An antibody Fv against a Mesorhizobium MIR domain-containing protein

The surface this antibody covers is mostly beta strand, with neighbouring loops and a little helix, and it mixes hydrophobic side chains with charged ones. It belongs to a MIR domain-containing protein from Mesorhizobium, and the sequence here may be just one domain.

Target: MGNFKVEMMDGDAVLKSTEVQSNSDVQAAKSAVTKPVEPGRAGNGSWLRVTHIASGRTSQFRFA

Starting Fv: VH: QVQLPESGPRLVKPSETLSLTCSVSGESISNSRLSWTWIRQHPGKGLEWIGNIYGFGIAFYSPSLKTRLTISIDTSKNQFYLRLNSATAADTAVYYCARGRLRGIGRRLIILGLAVWGQGTTVTVSS VL: DIVMTQSPLSLPVTPGEPASISCRSSQSLKNEIGINLLDWYLQKPGQSPQLLIYLASNRASGVPDRFSGSGSGTYFTLKISRVEAEDVGVYYCMQDLQFESTFGQGTKVEIK

Predicted complex (target, then binder):
């Protein structure tokens, strides 16, 4: 379990953020939204940025 | 002038799906700088945020309703919808739709409050 | 989840006098760029809610300048410098920091 920040992105702008406890960045992303997500950023405008708070490590997710 | 009339059945039987429509006039629902929100108010009680959907199609839901709730957009009809499955008497309320405008501030895109509201529609869940 | 707590829950007022309503959040509503994501609404009797103040201190279009918002972090105040009869109703704060927003429980303002 770790603390993750999940940010809803439109391009490079942050719309919203939340903090969740989760076992992984993937699970943090999936738990924060209702649409399916996949690793990686698509070329579209909307995506999720997930930061592991303790390490500062970030990951990107796209909507399926 | 932007208007947001809510519509749908006023009486819903327990266990059935509560379905409401918010019709948008005066602007495009698909505008990516707009957020569309459902709020409800139980008799004699305060406001409860239910969920929202952005013009680009991503929705967020109140944790207490999340397992029963769907919010969606139909851009061709310029409408957005509320579906609440497995209705109970506790879902009896006035339902409002509302619109928020997003503004870029620094590296953030922030909703400037819910400036436009519908007139509200009363839904009763009863046998 | 962020809990929003308003005080007082009931506020009887005399027209012409000031009024003050507070809103506390269980965690800071200030984001990384210093913006407080707290809005105020008024619901007059028999009407839909209307936006009064957005982002803690900005008056919405058409809102009289007797209304002002202040505060930061976890504590916010809405003030009415001189209450008028049309100001009666229920006032709500709402946080918009998280993906899921929450309203305070409301403060009912009525004429004595």
């Amino acid at each position: 379990m770790g603390n993750f920040k999940v940010e809803m992105m439109d391009g490079d702008a942050v719309l919203k953020s939340t903090e969740v406890q989760s076992n992984s960045d993937v699970q943090a992303a999936k738990s924060a939204v209702t649409k399916p997500v996949e690793p990686g950023r698509a070329g579209n405008g909307s995506w999720l940025r997930v930061t592991h708070i303790a390490s500062g490590r970030t990951s990107q997710f796209r909507f399926a | 002038q932007v208007q947001l009339p809510e519509s749908g059945p006023r009486l819903v039987k327990p266990s059935e799906t509560l379905s409401l429509t918010c019709s948008v006039s005066g602007e495009s629902i698909s505008n990516s700088r707009l957020s569309w929100t459902w709020i409800r108010q139980h008799p004699g009680k305060g406001l409860e945020w239910i969920g929202n959907i952005y013009g680009f199609g991503i929705a967020f839901y109140s944790p207490s309703l999340k397992t029963r709730l769907t919010i969606s957009i139909d851009t061709s009809k310029n409408q957005f919808y509320l579906r609440l499955n497995s209705a109970t008497a506790a879902d009896t309320a006035v339902y409002y739709c509302a619109r928020g405008r997003l503004r870029g501030i620094g590296r953030r895109l922030i909703i400037l409050g819910l400036a436009v509201w519908g007139q509200g529609t009363t839904v009763t869940v009863s046998s | 989840d962020i809990v929003m707590t308003q005080s007082p829950l009931s506020l009887p007022v005399t027209p012409g006098e000031p009024a003050s309503i507070s809103c506390r959040s269980s965690q800071s509503l200030k984001n990384e760029i210093g913006i407080n994501l707290l809005d105020w609404y008024l619901q007059k009797p028999g009407q839909s809610p209307q936006l009064l103040i957005y982002l803690a201190s900005n008056r919405a279009s058409g809102v009289p300048d007797r209304f002002s918002g202040s505060g930061s972090g976890t504590y916010f105040t809405l003030k009415i410098s001189r209450v008028e009869a049309e100001d009666v109703g229920v006032y709500y704060c709402m946080q918009d920091l998280q993906f899921e927003s929450t309203f305070g429980q409301g403060t009912k303002v009525e004429i004595k």

Numbering runs sequentially along each chain. Every structure and binding outcome below is computed, not measured.

In the starting model, CDR-H3 runs alongside target V14, CDR-H2 covers target M8 and L15, and CDR-L3 meets target K16. Each design makes one substitution in the parent, the best sequence so far.

1. Is heavy-chain R108N a neutral change for binding? Prediction: yes, about neutral. In CDR-H3, the arginine rests against target V14, while the shorter asparagine only grazes it. That side-chain contact seems to contribute little, and the parent stays.

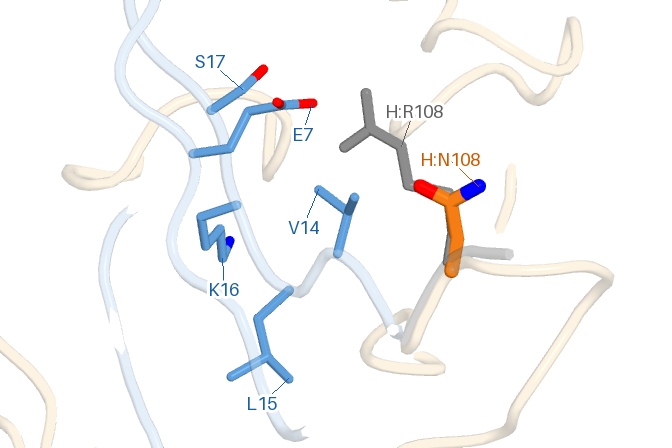
Heavy-chain R108N near target E7 and V14, with the old side chain gray, the new one orange and target residues blue. Dashes in these pictures mark polar contacts in a single prediction; the text counts only contacts that most of the models share.

2. Does light-chain D96Y raise, lower or preserve binding? Prediction: it lowers it. This CDR-L3 aspartate forms a salt bridge with target K16 and hydrogen-bonds to it through the backbone. The tyrosine design has no reliable pose, so its contacts are unknown, but losing the charge pair is a plausible cause. D96 stays.

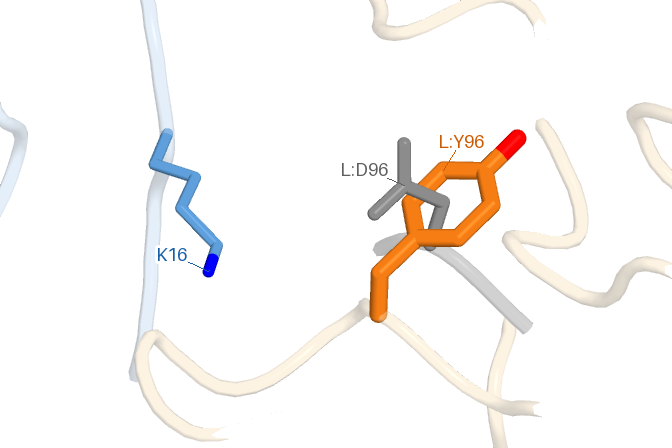
Light-chain D96Y with target K16.

3. Does heavy-chain I58K weaken the hold on the target? Prediction: yes, the hold is reduced. The CDR-H2 isoleucine lies against target M8, K35 and F63. The lysine design cannot be placed with confidence, though a positive charge would probably sit poorly among two hydrophobic residues and another lysine. The parent is unchanged.

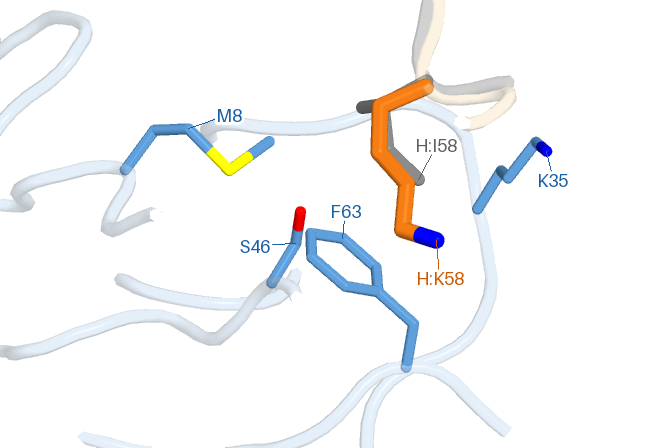
Heavy-chain I58K with target M8, K35, S46 and F63.

4. Is heavy-chain R107G favourable for binding? Prediction: neither favourable nor harmful. Glycine keeps this CDR-H3 position's backbone hydrogen bond with target V14 and removes a positive charge near target R49. Heavy-chain R108 also gains a salt bridge with target E7, and light-chain F99 reaches target V33. These changes bring no clear benefit, so the substitution is not kept.

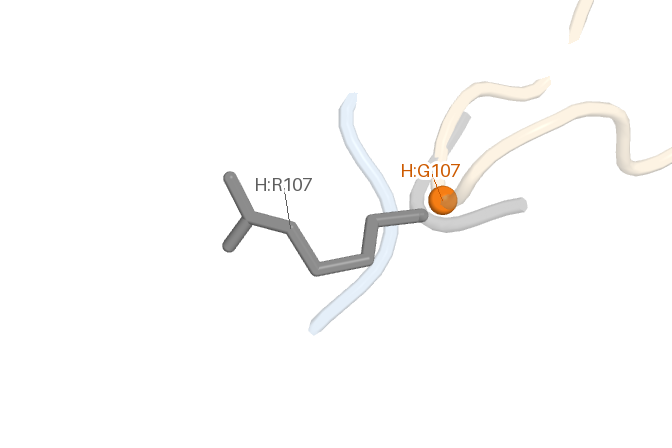
Heavy-chain R107G, with no target residue near enough to be drawn.

5. Is light-chain Q98G neutral as far as binding goes? Prediction: no, it is beneficial. Both residues hydrogen-bond to target K16 through their backbone, so the contacts do not explain the gain. Glycine may let CDR-L3 settle more comfortably. This design becomes the parent.

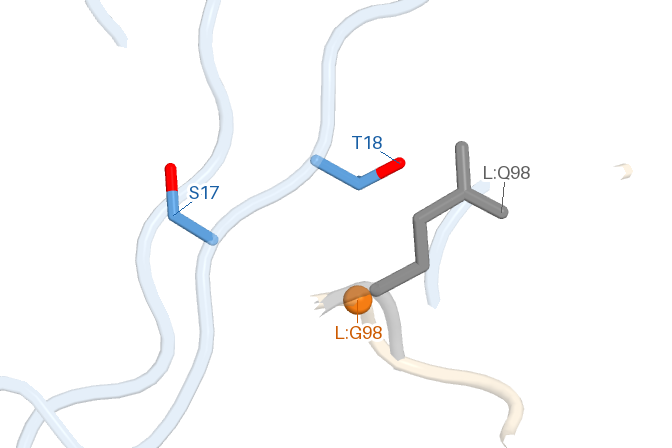
Light-chain Q98G with target S17 and T18.

6. On this parent, does heavy-chain R107G raise, lower or preserve binding? Prediction: it raises it. The backbone bond with target V14 persists while CDR-H2 contacts shift. Heavy-chain Y54 gains target K16, F56 trades target M8 for D10, I58 trades target K35 for S46, and F60 loses target V33. The same substitution was neutral before light-chain Q98G, so its value appears to depend on context. It is carried forward.

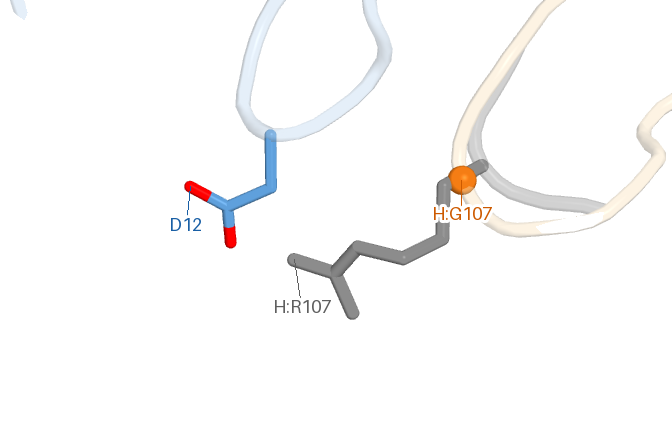
Heavy-chain R107G with target D12.

7. Does heavy-chain G107L loosen the antibody's grip? Prediction: yes, it does. Leucine keeps the backbone bond with target V14. Heavy-chain L102 and L109 gain contacts, but those of heavy-chain Y54 with target K16, F56 with target D10 and I58 with target S46 disappear. With light-chain G98 present, glycine outperforms both arginine and leucine, perhaps because it leaves the loop more freedom. G107 stays.

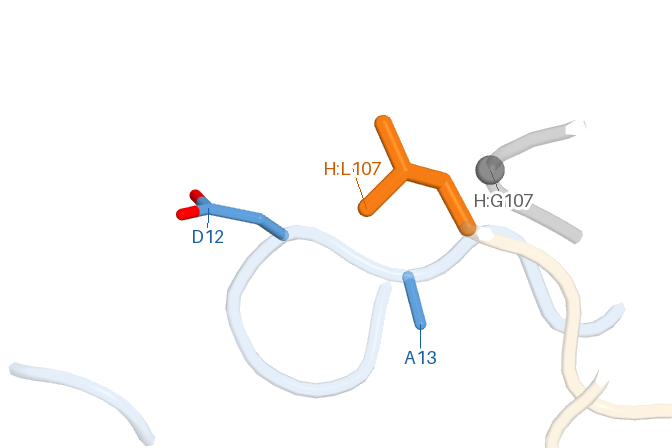
Heavy-chain G107L with target D12 and A13.

8. Is heavy-chain L109I a favourable change? Prediction: it is roughly neutral. Like leucine, isoleucine at this CDR-H3 position touches target A13 and L15 and pairs its backbone with target V14. Either hydrophobic shape seems to fit, and the parent keeps leucine.

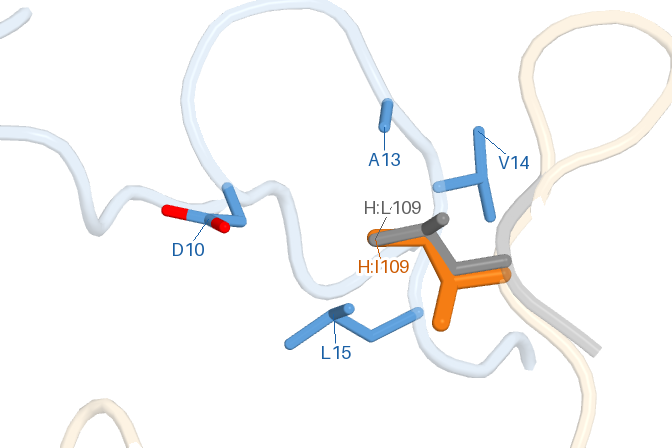
Heavy-chain L109I with target D10, A13, V14 and L15.

9. Is heavy-chain R108Y neutral for binding? Prediction: yes, essentially. Tyrosine leans on target V14 as arginine does, although light-chain F99 loses a backbone hydrogen bond to target K16. Together with the asparagine result, this suggests that position 108 does not need a positive charge. The parent stands.

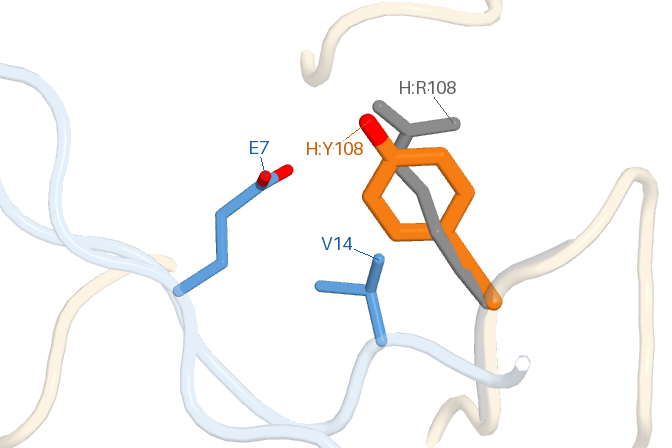
Heavy-chain R108Y with target E7 and V14.

10. Does heavy-chain Y54A raise, lower or preserve binding? Prediction: it lowers it. The CDR-H2 tyrosine covers target L15 and K16, whereas alanine makes no lasting contact. Light-chain backbone bonds to target K16 rearrange and heavy-chain L109 gains target D10, but this apparently cannot replace the ring. Y54 stays.

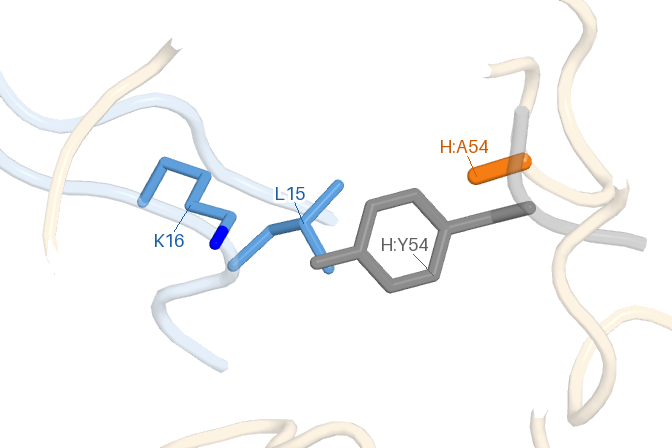
Heavy-chain Y54A with target L15 and K16.

11. Does heavy-chain Y54N reduce the hold on the target? Prediction: yes, greatly. Asparagine gives up target L15 and K16 and instead hydrogen-bonds to target S46. Its neighbours shift too, with heavy-chain F56 leaving target D10 and L15 for G45, and I58 leaving target S46 for K35. Both replacements suggest that a broad ring helps seat CDR-H2, so tyrosine is retained.

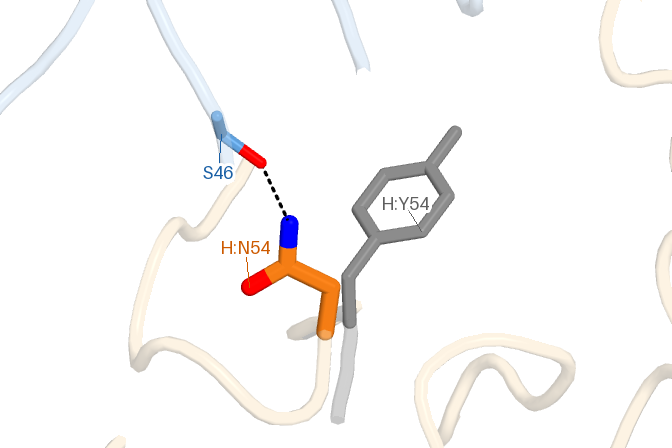
Heavy-chain Y54N with target S46, the old binder laid onto the new pose.

12. Is heavy-chain R108I favourable for binding? Prediction: no, unfavourable. Isoleucine still touches target V14, so the contacts offer no explanation. Since asparagine and tyrosine are tolerated, lost charge is an unlikely cause. Branching close to the backbone may suit this loop poorly. The parent keeps arginine.

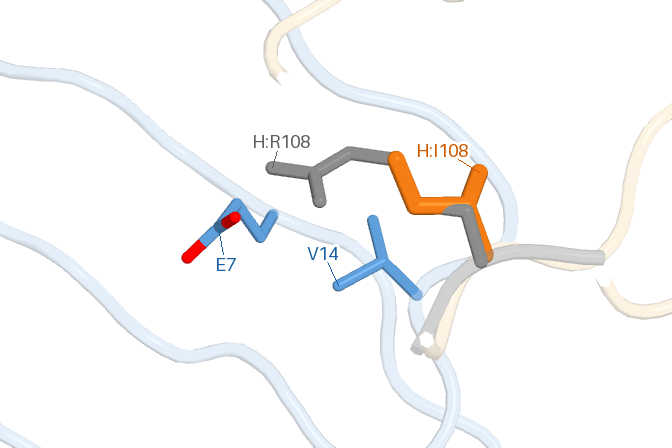
Heavy-chain R108I with target E7 and V14.

13. Is heavy-chain F56S a neutral change? Prediction: no, it is beneficial. The CDR-H2 phenylalanine presses against target D10 and L15, while serine just brushes D10. A hydrophobic ring can keep water away from a carboxylate, so a small polar residue may be a better neighbour despite covering less surface. This design is the new parent.

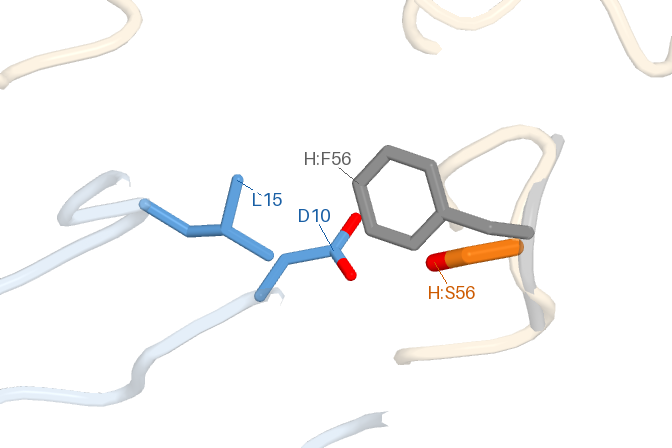
Heavy-chain F56S with target D10 and L15.

14. Does heavy-chain I58V raise, lower or preserve binding? Prediction: it preserves it. Isoleucine now touches target M8, D10, L15 and S46, and the smaller valine keeps only M8 and L15. Given the earlier loss with lysine, the hydrophobic contacts are probably the ones that matter. I58 stays.

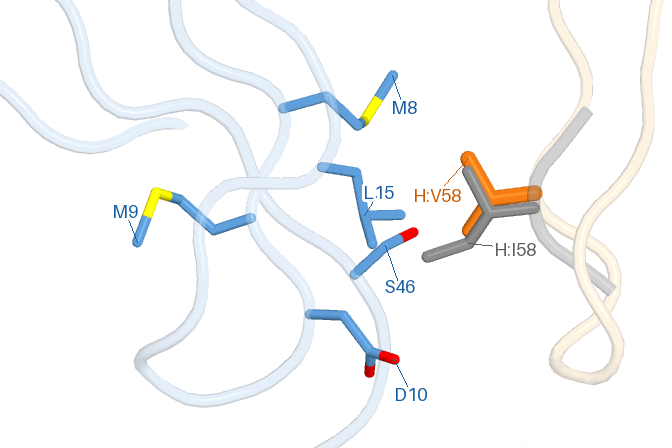
Heavy-chain I58V with target M8, D10, L15 and S46.

15. Does light-chain F99R weaken the hold? Prediction: yes, by a large margin. The CDR-L3 phenylalanine nestles among target V6, M8, K16, S17, T18 and A32. Arginine keeps M8 and T18 and hydrogen-bonds to the backbone of A32, but loses the rest, and heavy-chain Y54 leaves target K16. A flexible, charged side chain seems a poor filler for this site. It is not kept.

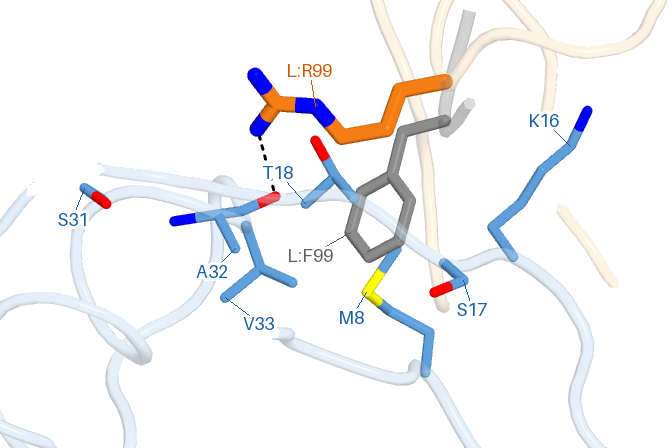
Light-chain F99R with target M8, K16, T18 and A32.

16. Is light-chain F99L a favourable change? Prediction: no, unfavourable. Leucine retains target M8, K16 and T18 but misses V6, S17 and A32. Light-chain D96 and G98 gain backbone bonds to target K16, while heavy-chain Y54 again loses it. Hydrophobicity alone appears insufficient without the ring's reach, and the parent stands.

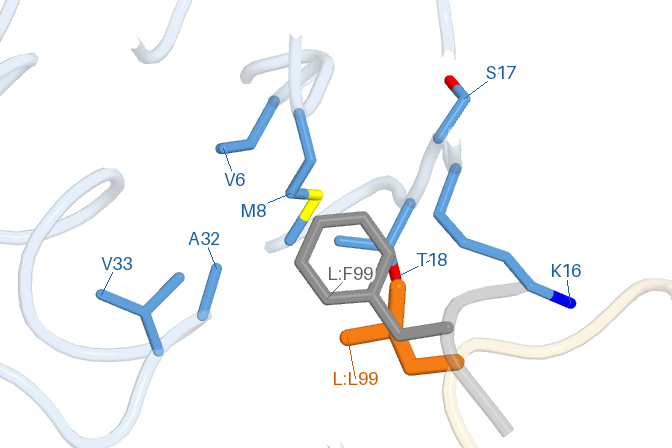
Light-chain F99L with target V6, M8, K16, T18 and A32.

17. Is light-chain F99P neutral for binding? Prediction: no, it is strongly detrimental. Proline touches only target M8 and T18, and the surrounding contacts shift as they do with leucine. It fills less of the site and may also constrain the loop. Both large losses at this position give up its side-chain contact with target K16. Phenylalanine stays.

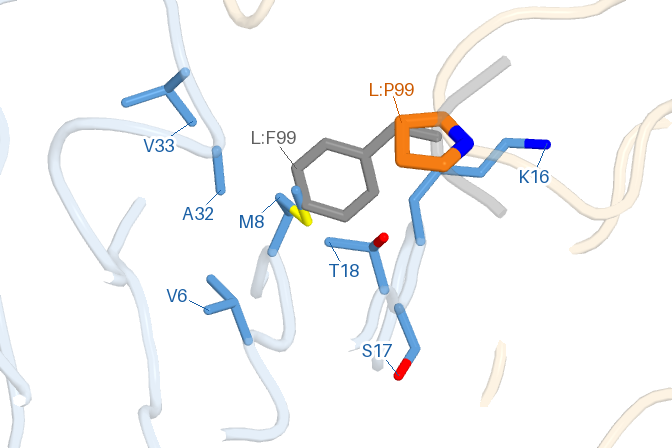
Light-chain F99P with target V6, M8, K16, T18 and A32.

The best design overall combines light-chain Q98G with heavy-chain R107G + F56S. Its interface is modelled with confidence, and it is predicted to bind far better than the start.

Final Fv: VH: QVQLPESGPRLVKPSETLSLTCSVSGESISNSRLSWTWIRQHPGKGLEWIGNIYGSGIAFYSPSLKTRLTISIDTSKNQFYLRLNSATAADTAVYYCARGRLRGIGGRLIILGLAVWGQGTTVTVSS VL: DIVMTQSPLSLPVTPGEPASISCRSSQSLKNEIGINLLDWYLQKPGQSPQLLIYLASNRASGVPDRFSGSGSGTYFTLKISRVEAEDVGVYYCMQDLGFESTFGQGTKVEIK

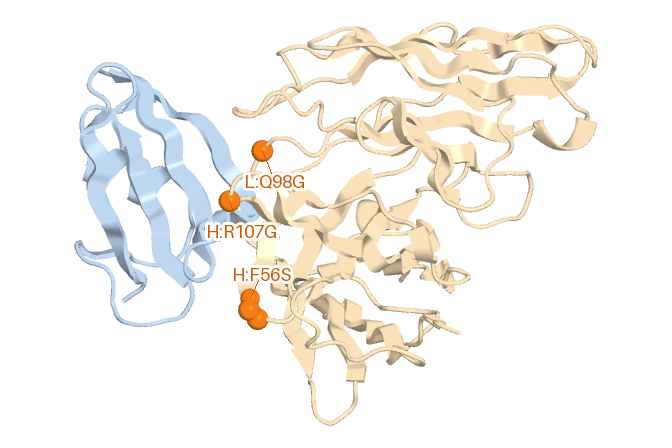
The final complex, with the target pale blue, the binder pale orange and the side chains that differ from the start as orange spheres.

So what does this target want? The predictions favour aromatic rings at light-chain 99, in the site around target V6, M8, K16, T18 and A32, and at heavy-chain 54, over target L15 and K16. They favour aspartate at light-chain 96 to pair with target K16. Isoleucine or valine suits heavy-chain 58, against target M8 and L15, and leucine or isoleucine suits heavy-chain 109, against target A13 and L15. The final model also places heavy-chain F60 against target M8 and K16 and pairs light-chain E32 with target K5, though neither position is tested.

Elsewhere the predictions favour small residues: serine at heavy-chain 56 beside target D10, glycine at light-chain 98 and, with that in place, glycine at heavy-chain 107. The backbones of heavy-chain 107 and 109 hydrogen-bond with target V14, while 108 between them accepts arginine, asparagine or tyrosine. The changes to avoid are replacing either key ring with a non-aromatic residue, tyrosine at light-chain 96, lysine at heavy-chain 58, leucine at heavy-chain 107 and isoleucine at heavy-chain 108.